Designing an antibody against a bacterial glycosyltransferase

The binder, an antibody Fv, covers a surface of a bacterial glycosyltransferase where loops meet helices, and where leucines and aromatic rings lie among lysines and polar amides. All structures here are computed, and every gain or loss in binding is a prediction, not a measurement.

Target: MKLNLYKQFSPAVSIILPTFNREKLLERAIKSILNQKFLLWELIIVDDGSDDGTFAVVNNYQKKNENIRYLRHANKKLPLALNTGIQASCGEFITFIGSDDEYKPEHILLRYNYLNQNTDIDMLHGGIKIVGDPFVKDKNDLTKTVHLSECFIGGTFFCRRKIFDEIGGFNNIEYSEDSEFFERARKKFNTVKVNFPTYIYYRDTPDSICNSI

Starting design: VH: EVQLQESGPSLVKPSQTLSLTCSVTGDSVTDDESSWIRKFPGNKLEYMGYISPSGSTVYHPSLKSRISITRDTSKNQYYLQLNSVTTEDTATYYCARRRRQYWGQGTSVTVSS VL: DIVLTQSPATLSVTPGDSVSLSCRASQSIHRGLHWYQQKSHESPRLLIKYRNQLESGIPSRFSGSGSGTDFTLSINSVETEDFGMYFCQQRVAYPLTFGGGTKLEIK

Modelled complex:
């Protein structure tokens, strides 16, 4: 049985936004979602225990947007926030955005169309535009760096819900939870890397370390 | 309680610019998407474009080179400009809001020499 | 652009008849279809949101069904005030597009 969470709305895509103390950056991410050409989305903001003005920023948007929901829990790390958002979601497709990142207007529509035109594909990844230093530490050798275009970026994951039903969510590990999830997913599901450069990934903002954890 | 009223010329010559105004009462022009829709002879409807609460615009691709939607928040109005009109732009023009589902009464515009 | 095709173009009925109007989309639009009614010399009026959600003040004889690409507006026991044009509109992606309309007229 599926409950009708929205009486006057029916989302196809659930966007999960984990956040912690991002009162200055969160608005850019939210605005980029409000500007999407694709309209059938819900936004689930999972606040990992902020003690700044993060809620006040979110509340301004919730008042005008029934499809924006806010959840808050004690600070428990990124994988719990992601899994909390996934469990709260009701869309057929699940995707993600970092609280300091940004979507181009066509971001959701291109990925939605791709999966609807290719029913044998279960998950998309990739399609970033990097702002700032594009190098991060290598998961397999922390003394080396790799270019972000060669990495799995969790915010670009665009997944059919059934993947989470089958293999679960993100494991609570210190590094590369997105690459760990992806490796489990591709063993059982068809995945495709797309080259739509529509996820704007900022490396030059304060606290941009979170993609290493 | 929310009312939308279109105003502007009913006759425009080919190659001229069509300019229409939508006056909004009972709601702020910035509280919802503000759009223009037209109905051609023969009952075809076309969503021309909109201006968002943040001021961003999105236009129908076939019109992108000649359409402009702007607003004046102090007057609580928004505007359509359509450049280089032809007789194929003859239509009834509506202003409309998305979430509140309010439409103006429409204004007929004929493009004729 | 997402193309919506409505059929039939005209439907002639007697008051009391039950009718169904069709809207077909060129690609999947999930449940993102609205239905509008437009009577002569009036602005369009929203009847149904998101496939099957009846707008406030709309009589229960109107209902909607379908998903993906094939959608239906049903009117059980047509009343004299129901005659006019009916349009579907997709609300999935910009540009928002309308179907060509179905005229419901008295037989």
């Amino acid at each position: 049985m599926k409950l009708n969470l929205y009486k006057q709305f029916s989302p196809a895509v659930s966007i999960i936004l984990p956040t912690f103390n991002r009162e200055k950056l969160l608005e850019r991410a939210i605005k980029s979602i409000l500007n999407q050409k694709f309209l059938l989305w819900e936004l689930i903001i999972v606040d990992d225990g902020s003690d700044d003005g993060t809620f006040a920023v979110v509340n301004n948007y919730q008042k005008k947007n029934e499809n924006i929901r806010y959840l808050r829990h004690a600070n428990k790390k990124l994988p719990l926030a992601l899994n909390t958002g996934i469990q709260a979601s009701c869309g057929e497709f699940i995707t993600f955005i970092g609280s300091d990142d940004e979507y181009k207007p066509e971001h959701i529509l291109l990925r939605y169309n791709y999966l609807n035109q290719n029913t044998d594909i279960d998950m998309l990844h990739g399609g970033i535009k990097i702002v700032g230093d594009p190098f991060v530490k290598d998961k397999n050798d922390l003394t080396k760096t790799v270019h972000l275009s060669e990495c799995f970026i969790g915010g670009t994951f665009f997944c059919r819900r059934k993947i989470f039903d089958e293999i679960g969510g993100f494991n609570n590990i210190e590094y590369s939870e997105d690459s760990e999830f992806f490796e489990r997913a591709r063993k059982k599901f068809n995945t495709v890397k797309v080259n739509f450069p529509t996820y704007i990934y900022y490396r030059d903002t304060p606290d941009s370390i979170c993609n290493s954890i | 309680e929310v009312q939308l009223q279109e105003s502007g010329p009913s006759l425009v010559k080919p190659s001229q610019t069509l300019s229409l105004t939508c006056s909004v009462t009972g709601d702020s022009v910035t509280d919802d998407e503000s759009s223009w829709i037209r109905k051609f002879p023969g009952n075809k409807l076309e969503y021309m474009g909109y201006i968002s609460p943040s001021g961003s615009t999105v236009y129908h691709p076939s019109l992108k080179s000649r359409i402009s939607i702007t607003r004046d928040t102090s007057k609580n109005q928004y505007y359509l400009q359509l450049n280089s009109v032809t007789t194929e732009d003859t239509a009834t023009y509506y202003c409309a809001r998305r979430r509140r589902q309010y439409w103006g009464q429409g204004t007929s515009v004929t493009v004729s020499s | 652009d997402i193309v919506l095709t409505q059929s039939p173009a005209t439907l002639s009925v007697t008051p009391g008849d039950s009718v169904s109007l069709s809207c077909r989309a060129s690609q999947s639009i999930h449940r993102g279809l609205h239905w509008y009614q437009q009577k002569s010399h009036e602005s369009p009026r929203l009847l149904i949101k998101y496939r099957n959600q009846l707008e406030s003040g709309i009589p229960s004889r109107f209902s909607g069904s379908g998903s993906g690409t094939d959608f239906t507006l049903s009117i059980n026991s047509v009343e004299t005030e129901d005659f006019g044009m009916y349009f579907c509109q997709q609300r999935v992606a910009y540009p928002l597009t309308f179907g060509g309309g179905t005229k419901l007229e008295i037989k």

Numbering is sequential along each chain. Binder residues are marked heavy or light, and all others belong to the target. The baseline is the best design so far.

1. Q: What does light H30->L do to the starting design? A: It is predicted to impair binding severely. The histidine, in CDR-L1, rests against target A12, and the leucine variant has no reliably modelled pose. This site may need a flat ring or hydrogen bonding, neither of which leucine offers.

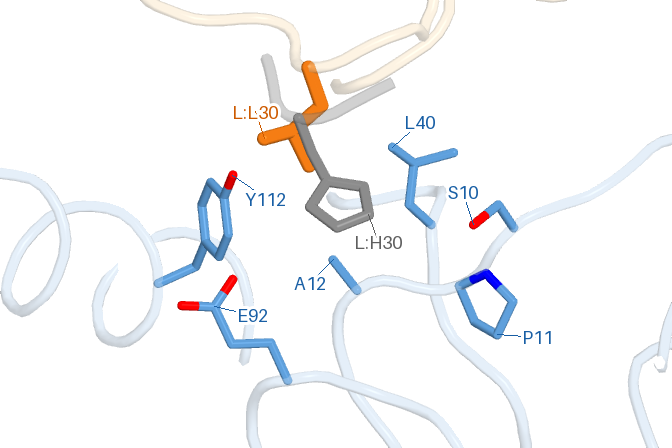
Light H30->L is shown near target A12, L40, E92 and Y112, with the old side chain gray, the new one orange and target residues blue. Each close-up shows one of several predicted models, with close polar atoms joined by dashes; the discussion ignores those that don't recur across predictions.

2. Q: How does light Y50->I fare? A: It is a far poorer predicted binder. The tyrosine, in CDR-L2, lies against target Q8, F9 and L40, whereas the variant cannot be placed with confidence. A branched aliphatic side chain probably cannot cover this loop surface as a broad ring does.

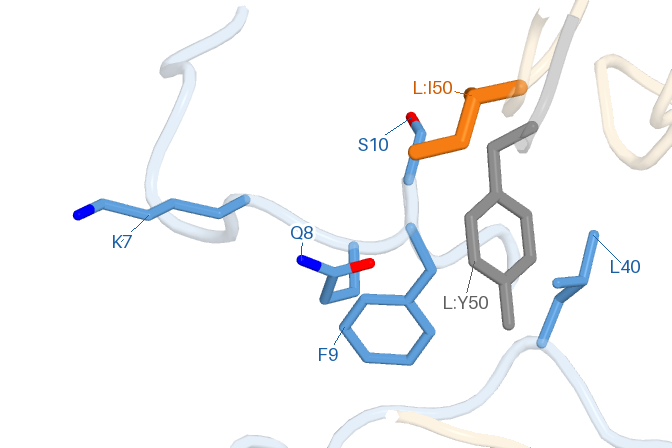
Light Y50->I is shown near target Q8, F9 and L40.

3. Q: What follows from light G32->S/Y50->V? A: The design is far inferior by the score. Light G32, in CDR-L1, only grazes target L40, which light Y50 also contacts; after the changes, the pose is uncertain. Losing the ring again is a plausible cause, though the serine's share is unknown.

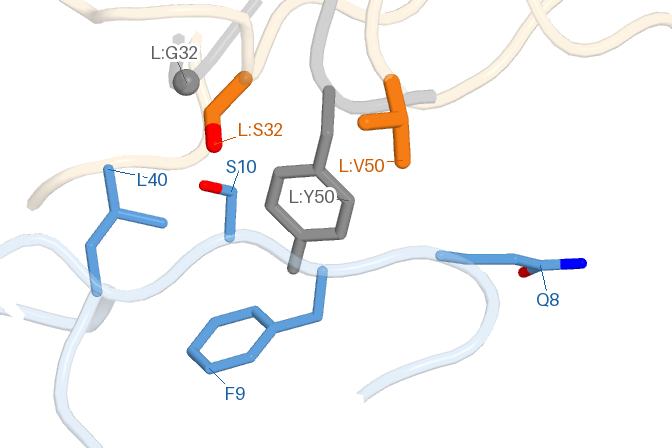
Light G32->S/Y50->V is shown near target Q8, F9 and L40.

4. Q: How does light K49->T/A93->V compare with the baseline? A: Predicted binding is about the same. Framework residue light K49 leans on target Q8, which threonine hardly reaches. In CDR-L3, valine keeps alanine's contact with target L109, and elsewhere light H30 gains a hydrogen bond to target E92. The starting design remains the baseline.

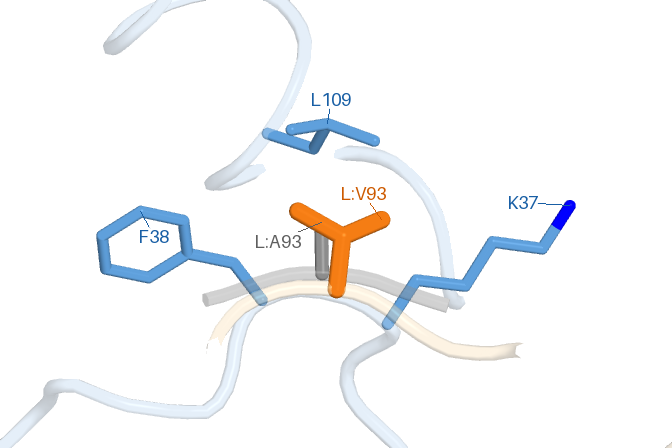
Light A93->V is shown near target K37, F38 and L109.

5. Q: What is the effect of heavy D31->F/S52->T? A: It is predicted to impair binding. Heavy D31, in CDR-H1, forms a salt bridge with target K64, and heavy S52, in CDR-H2, brushes target N35. Neither replacement holds a consistent contact. The lost charge pair is the likelier cause, but neither change is tested alone.

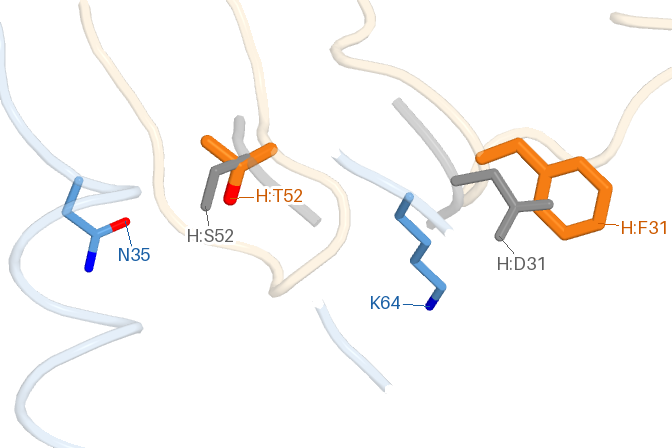
Heavy D31->F/S52->T is shown near target N35 and K64.

6. Q: How does heavy S54->H/light V92->F fare? A: It is a far better predicted binder and becomes the baseline. In CDR-L3, phenylalanine keeps valine's contacts with target F38 and L40 and its backbone hydrogen bond with L39, while also reaching L109 and Y112. The ring plausibly fills this hydrophobic patch more completely. In CDR-H2, histidine lies against target K31 and Y61, whereas serine only skimmed N35. The heavy T30 backbone gains a hydrogen bond to target K64, and light Q27 loses its bond to target N113. Either change, or both, could account for the gain.

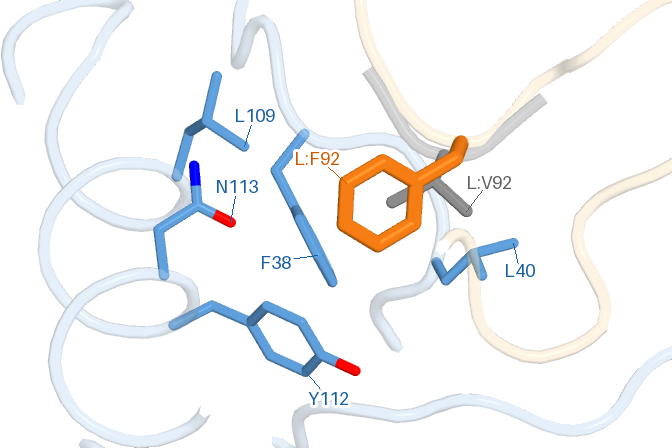
Light V92->F is shown near target F38, L40, L109 and Y112.

7. Q: What does heavy S56->T do? A: The design is about level by the score, and the baseline stays. This CDR-H2 serine hydrogen-bonds to target N35, which threonine only grazes, suggesting that the bond contributes little.

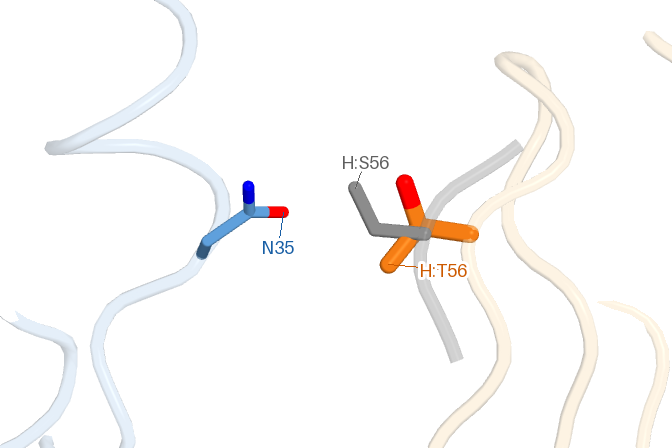
Heavy S56->T is shown near target N35.

8. Q: What follows from light Y50->R/F92->Y? A: The pair is predicted to impair binding greatly. In the baseline, light Y50 covers target F9 and L40, and light F92 sits among F38, L40, L109 and Y112. The variant has no dependable pose. Both an added charge and an added hydroxyl could be costly against these nonpolar surfaces, and their effects cannot be separated.

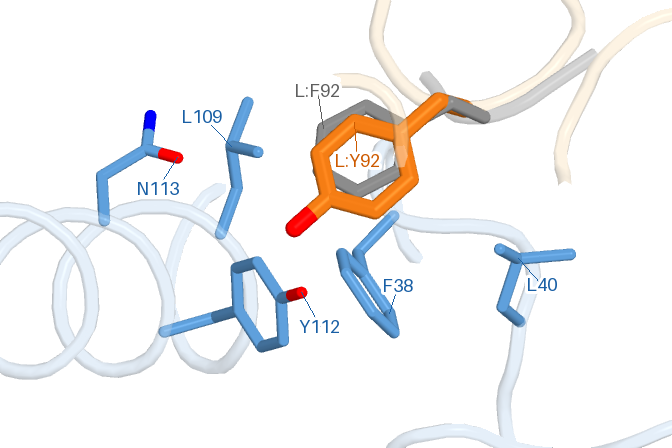
Light F92->Y is laid onto the earlier design's pose, near target F38, L40, L109 and Y112.

9. Q: How does light Y94->L compare with the baseline? A: It is superior by the score and is carried forward. Either side chain at this CDR-L3 position lies against target K37 and L39, with a backbone hydrogen bond to K37. Elsewhere, light Q27 regains its hydrogen bond to target N113, and light S28 gains one to N116. The local contacts do not explain the gain, though the smaller leucine may let the light chain settle differently.

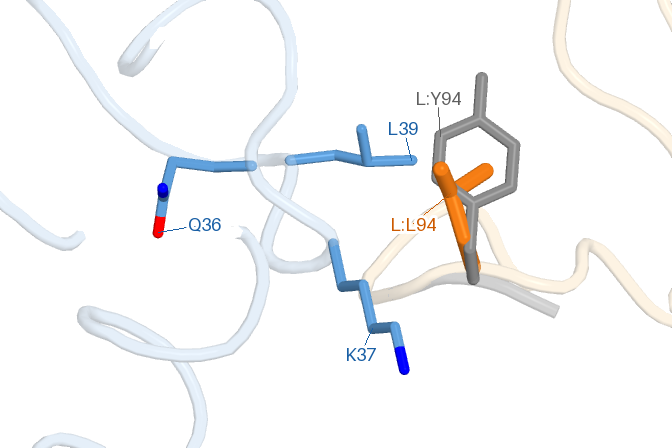
Light Y94->L is shown near target Q36, K37 and L39.

10. Q: What is the effect of heavy P53->L/light F92->W? A: The result is a much poorer predicted binder. Heavy P53, in CDR-H2, rests on target K64, and light F92 occupies the patch around target F38 and L109. The variant cannot be positioned reliably. Tryptophan may be too bulky, or losing proline may reshape the heavy loop.

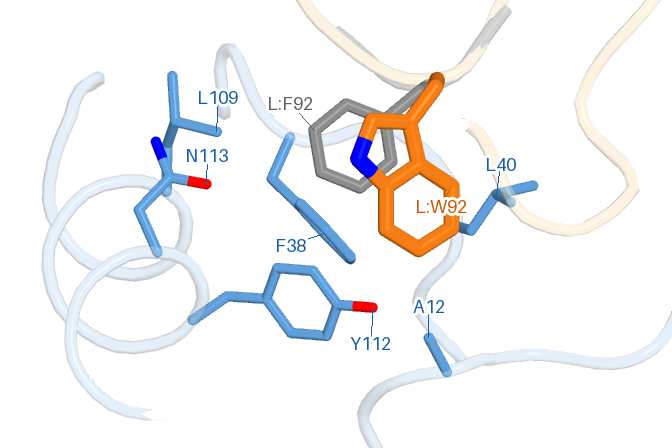
Light F92->W is shown near target F38, L40, L109 and Y112.

11. Q: How does heavy R99->K/light R91->S fare? A: Predicted binding is essentially unchanged, and neither change is kept. In CDR-H3, lysine trades arginine's faint contact with target K64 for a hydrogen bond to N65. In CDR-L3, serine skims target L39 and L40 as arginine did. The new bond may merely replace one to water.

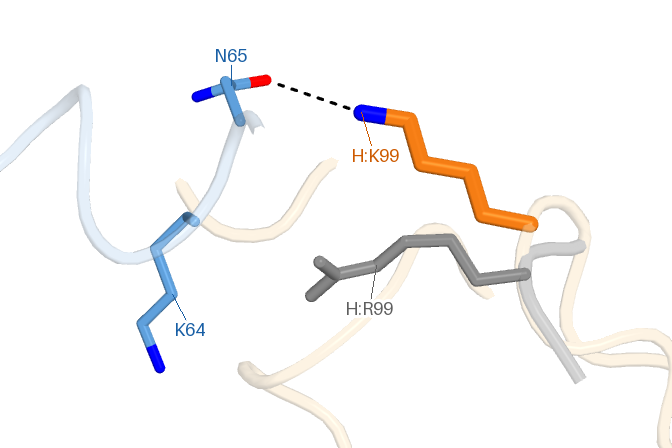
Heavy R99->K is shown near target K64 and N65.

12. Q: What does heavy R99->K do alone? A: It gives a comparable predicted binder, so the baseline stays. Lysine, like arginine, only brushes target K64, while heavy H54 gains contact with that residue. The bond to target N65 does not recur, which suggests it is marginal.

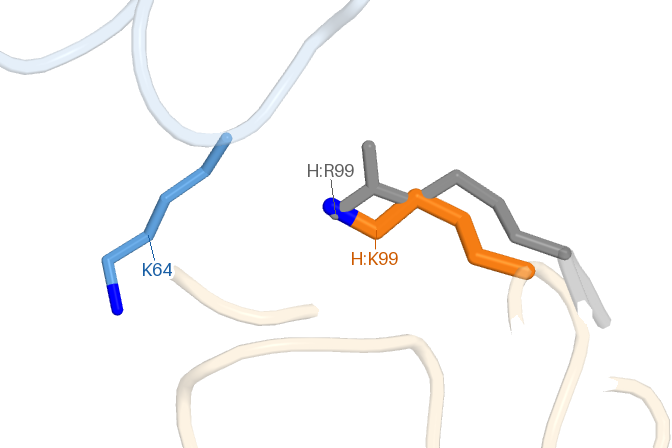
Heavy R99->K is shown near target K64.

13. Q: What follows from heavy R100->L/light G32->A? A: The design is about equal by the score and is set aside. Neither residue at heavy position 100, in CDR-H3, contacts the target consistently. Alanine's methyl group meets target L40, which glycine scarcely reached, and heavy H54 gains a hydrogen bond to target N65. There seems to be room for a methyl, without evident benefit.

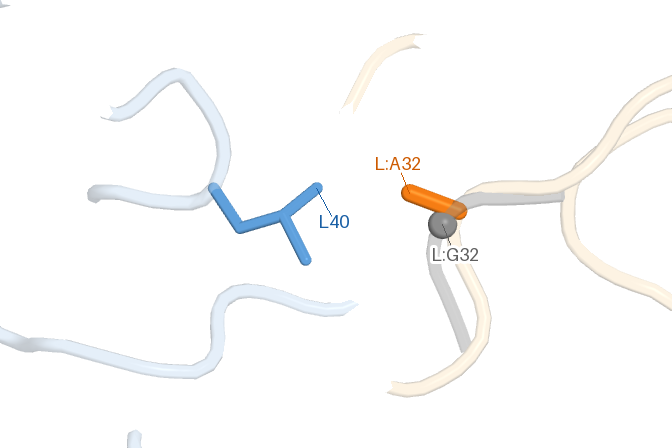
Light G32->A is shown near target L40.

14. Q: How does light S28->Y compare with the baseline? A: Predicted binding hardly moves, and serine stays. In CDR-L1, the ring rests against target N116 in place of serine's hydrogen bond, and light K49 loses a hydrogen bond to target Q8. The new packing may offset those losses.

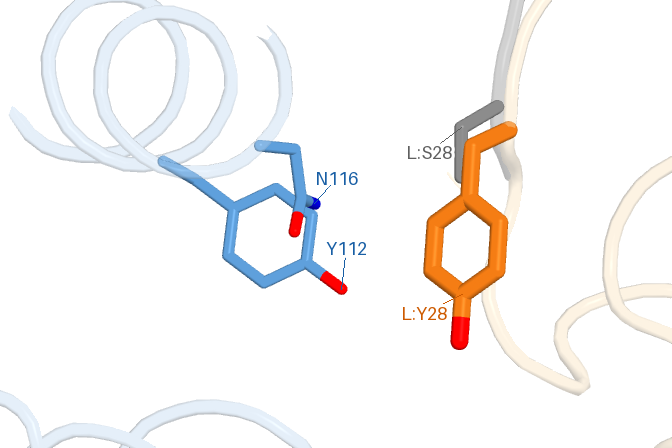
Light S28->Y is shown near target Y112 and N116.

15. Q: What does light R91->S do alone? A: It roughly ties the baseline by the score and is not kept. Both residues only graze target L39 and L40, so arginine's length and charge appear to add little here.

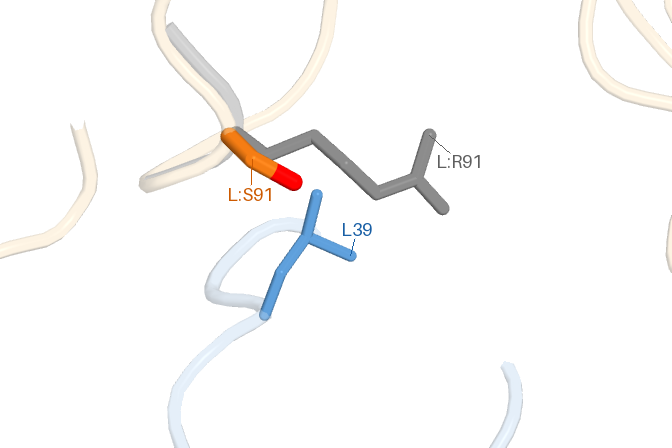
Light R91->S is shown near target L39.

16. Q: What is the effect of light L96->I? A: The design is a similar predicted binder, and the baseline stands. In CDR-L3, isoleucine sits against target L39, which leucine merely brushed, and heavy H54 gains a hydrogen bond to target N65. The contacts do not explain why no gain follows.

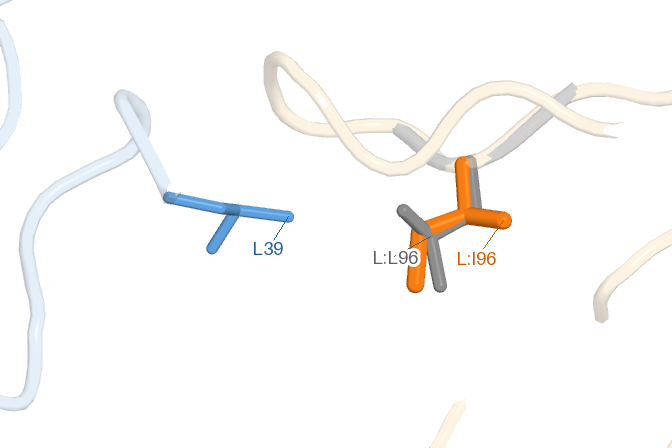
Light L96->I is shown near target L39.

17. Q: How does heavy S56->N fare? A: It is predicted to leave binding about the same and is not adopted. Serine only skims target N35 in this baseline, whereas the longer amide hydrogen-bonds to it. Heavy H54 also bonds to target N65. As in design 7, a bond to N35 seems to matter little.

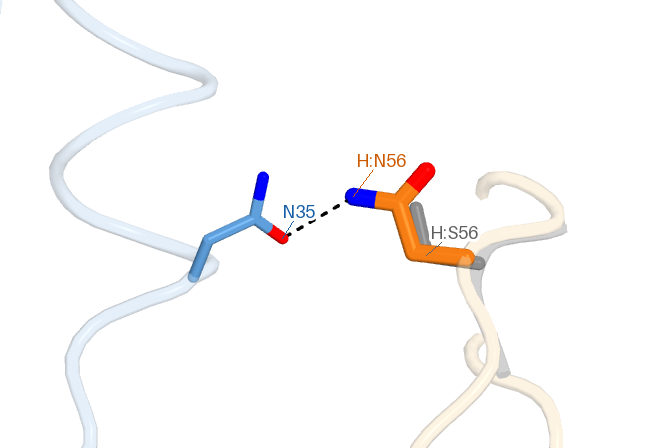
Heavy S56->N is shown near target N35.

The best overall is design 9, which carries heavy S54->H/light V92->F/light Y94->L. It is a far better predicted binder than the start, with a confidently modelled interface.

Final design: VH: EVQLQESGPSLVKPSQTLSLTCSVTGDSVTDDESSWIRKFPGNKLEYMGYISPHGSTVYHPSLKSRISITRDTSKNQYYLQLNSVTTEDTATYYCARRRRQYWGQGTSVTVSS VL: DIVLTQSPATLSVTPGDSVSLSCRASQSIHRGLHWYQQKSHESPRLLIKYRNQLESGIPSRFSGSGSGTDFTLSINSVETEDFGMYFCQQRFALPLTFGGGTKLEIK

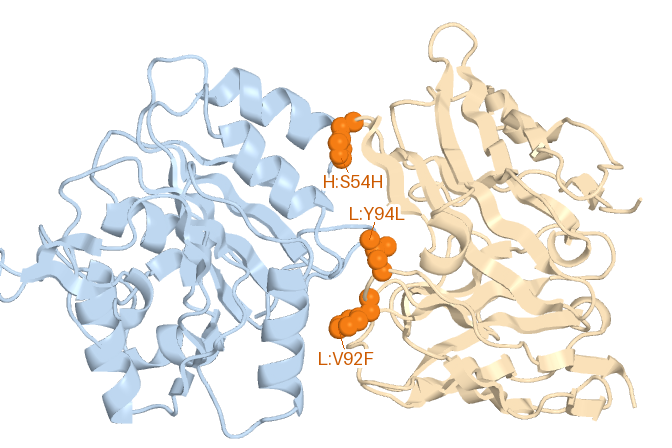
The whole final complex is shown with the target pale blue, the binder pale orange and the side chains that differ from the start as orange spheres.

The predictions favor a binder whose light chain covers the hydrophobic surface around target F38, L39 and L40. They favor histidine at light 30, against target A12, L40 and Y112 and bonded to E92, and tyrosine at light 50, across target Q8, F9 and L40. Phenylalanine at light 92 reaches target L109 and Y112, though its predicted benefit cannot be separated from that of histidine at heavy 54. Leucine is preferred to tyrosine at light 94, and the backbones of light 92 and 94 bond to target L39 and K37, respectively. On the heavy side, an acidic residue at 31 appears to suit target K64.

The predictions disfavor the aliphatic replacements tried for light H30 and Y50. Paired changes also suggest avoiding arginine at light 50, tyrosine or tryptophan at light 92, and the loss of heavy D31 or P53. Extra hydrogen bonds to target N35 or N65 bring no clear predicted gain.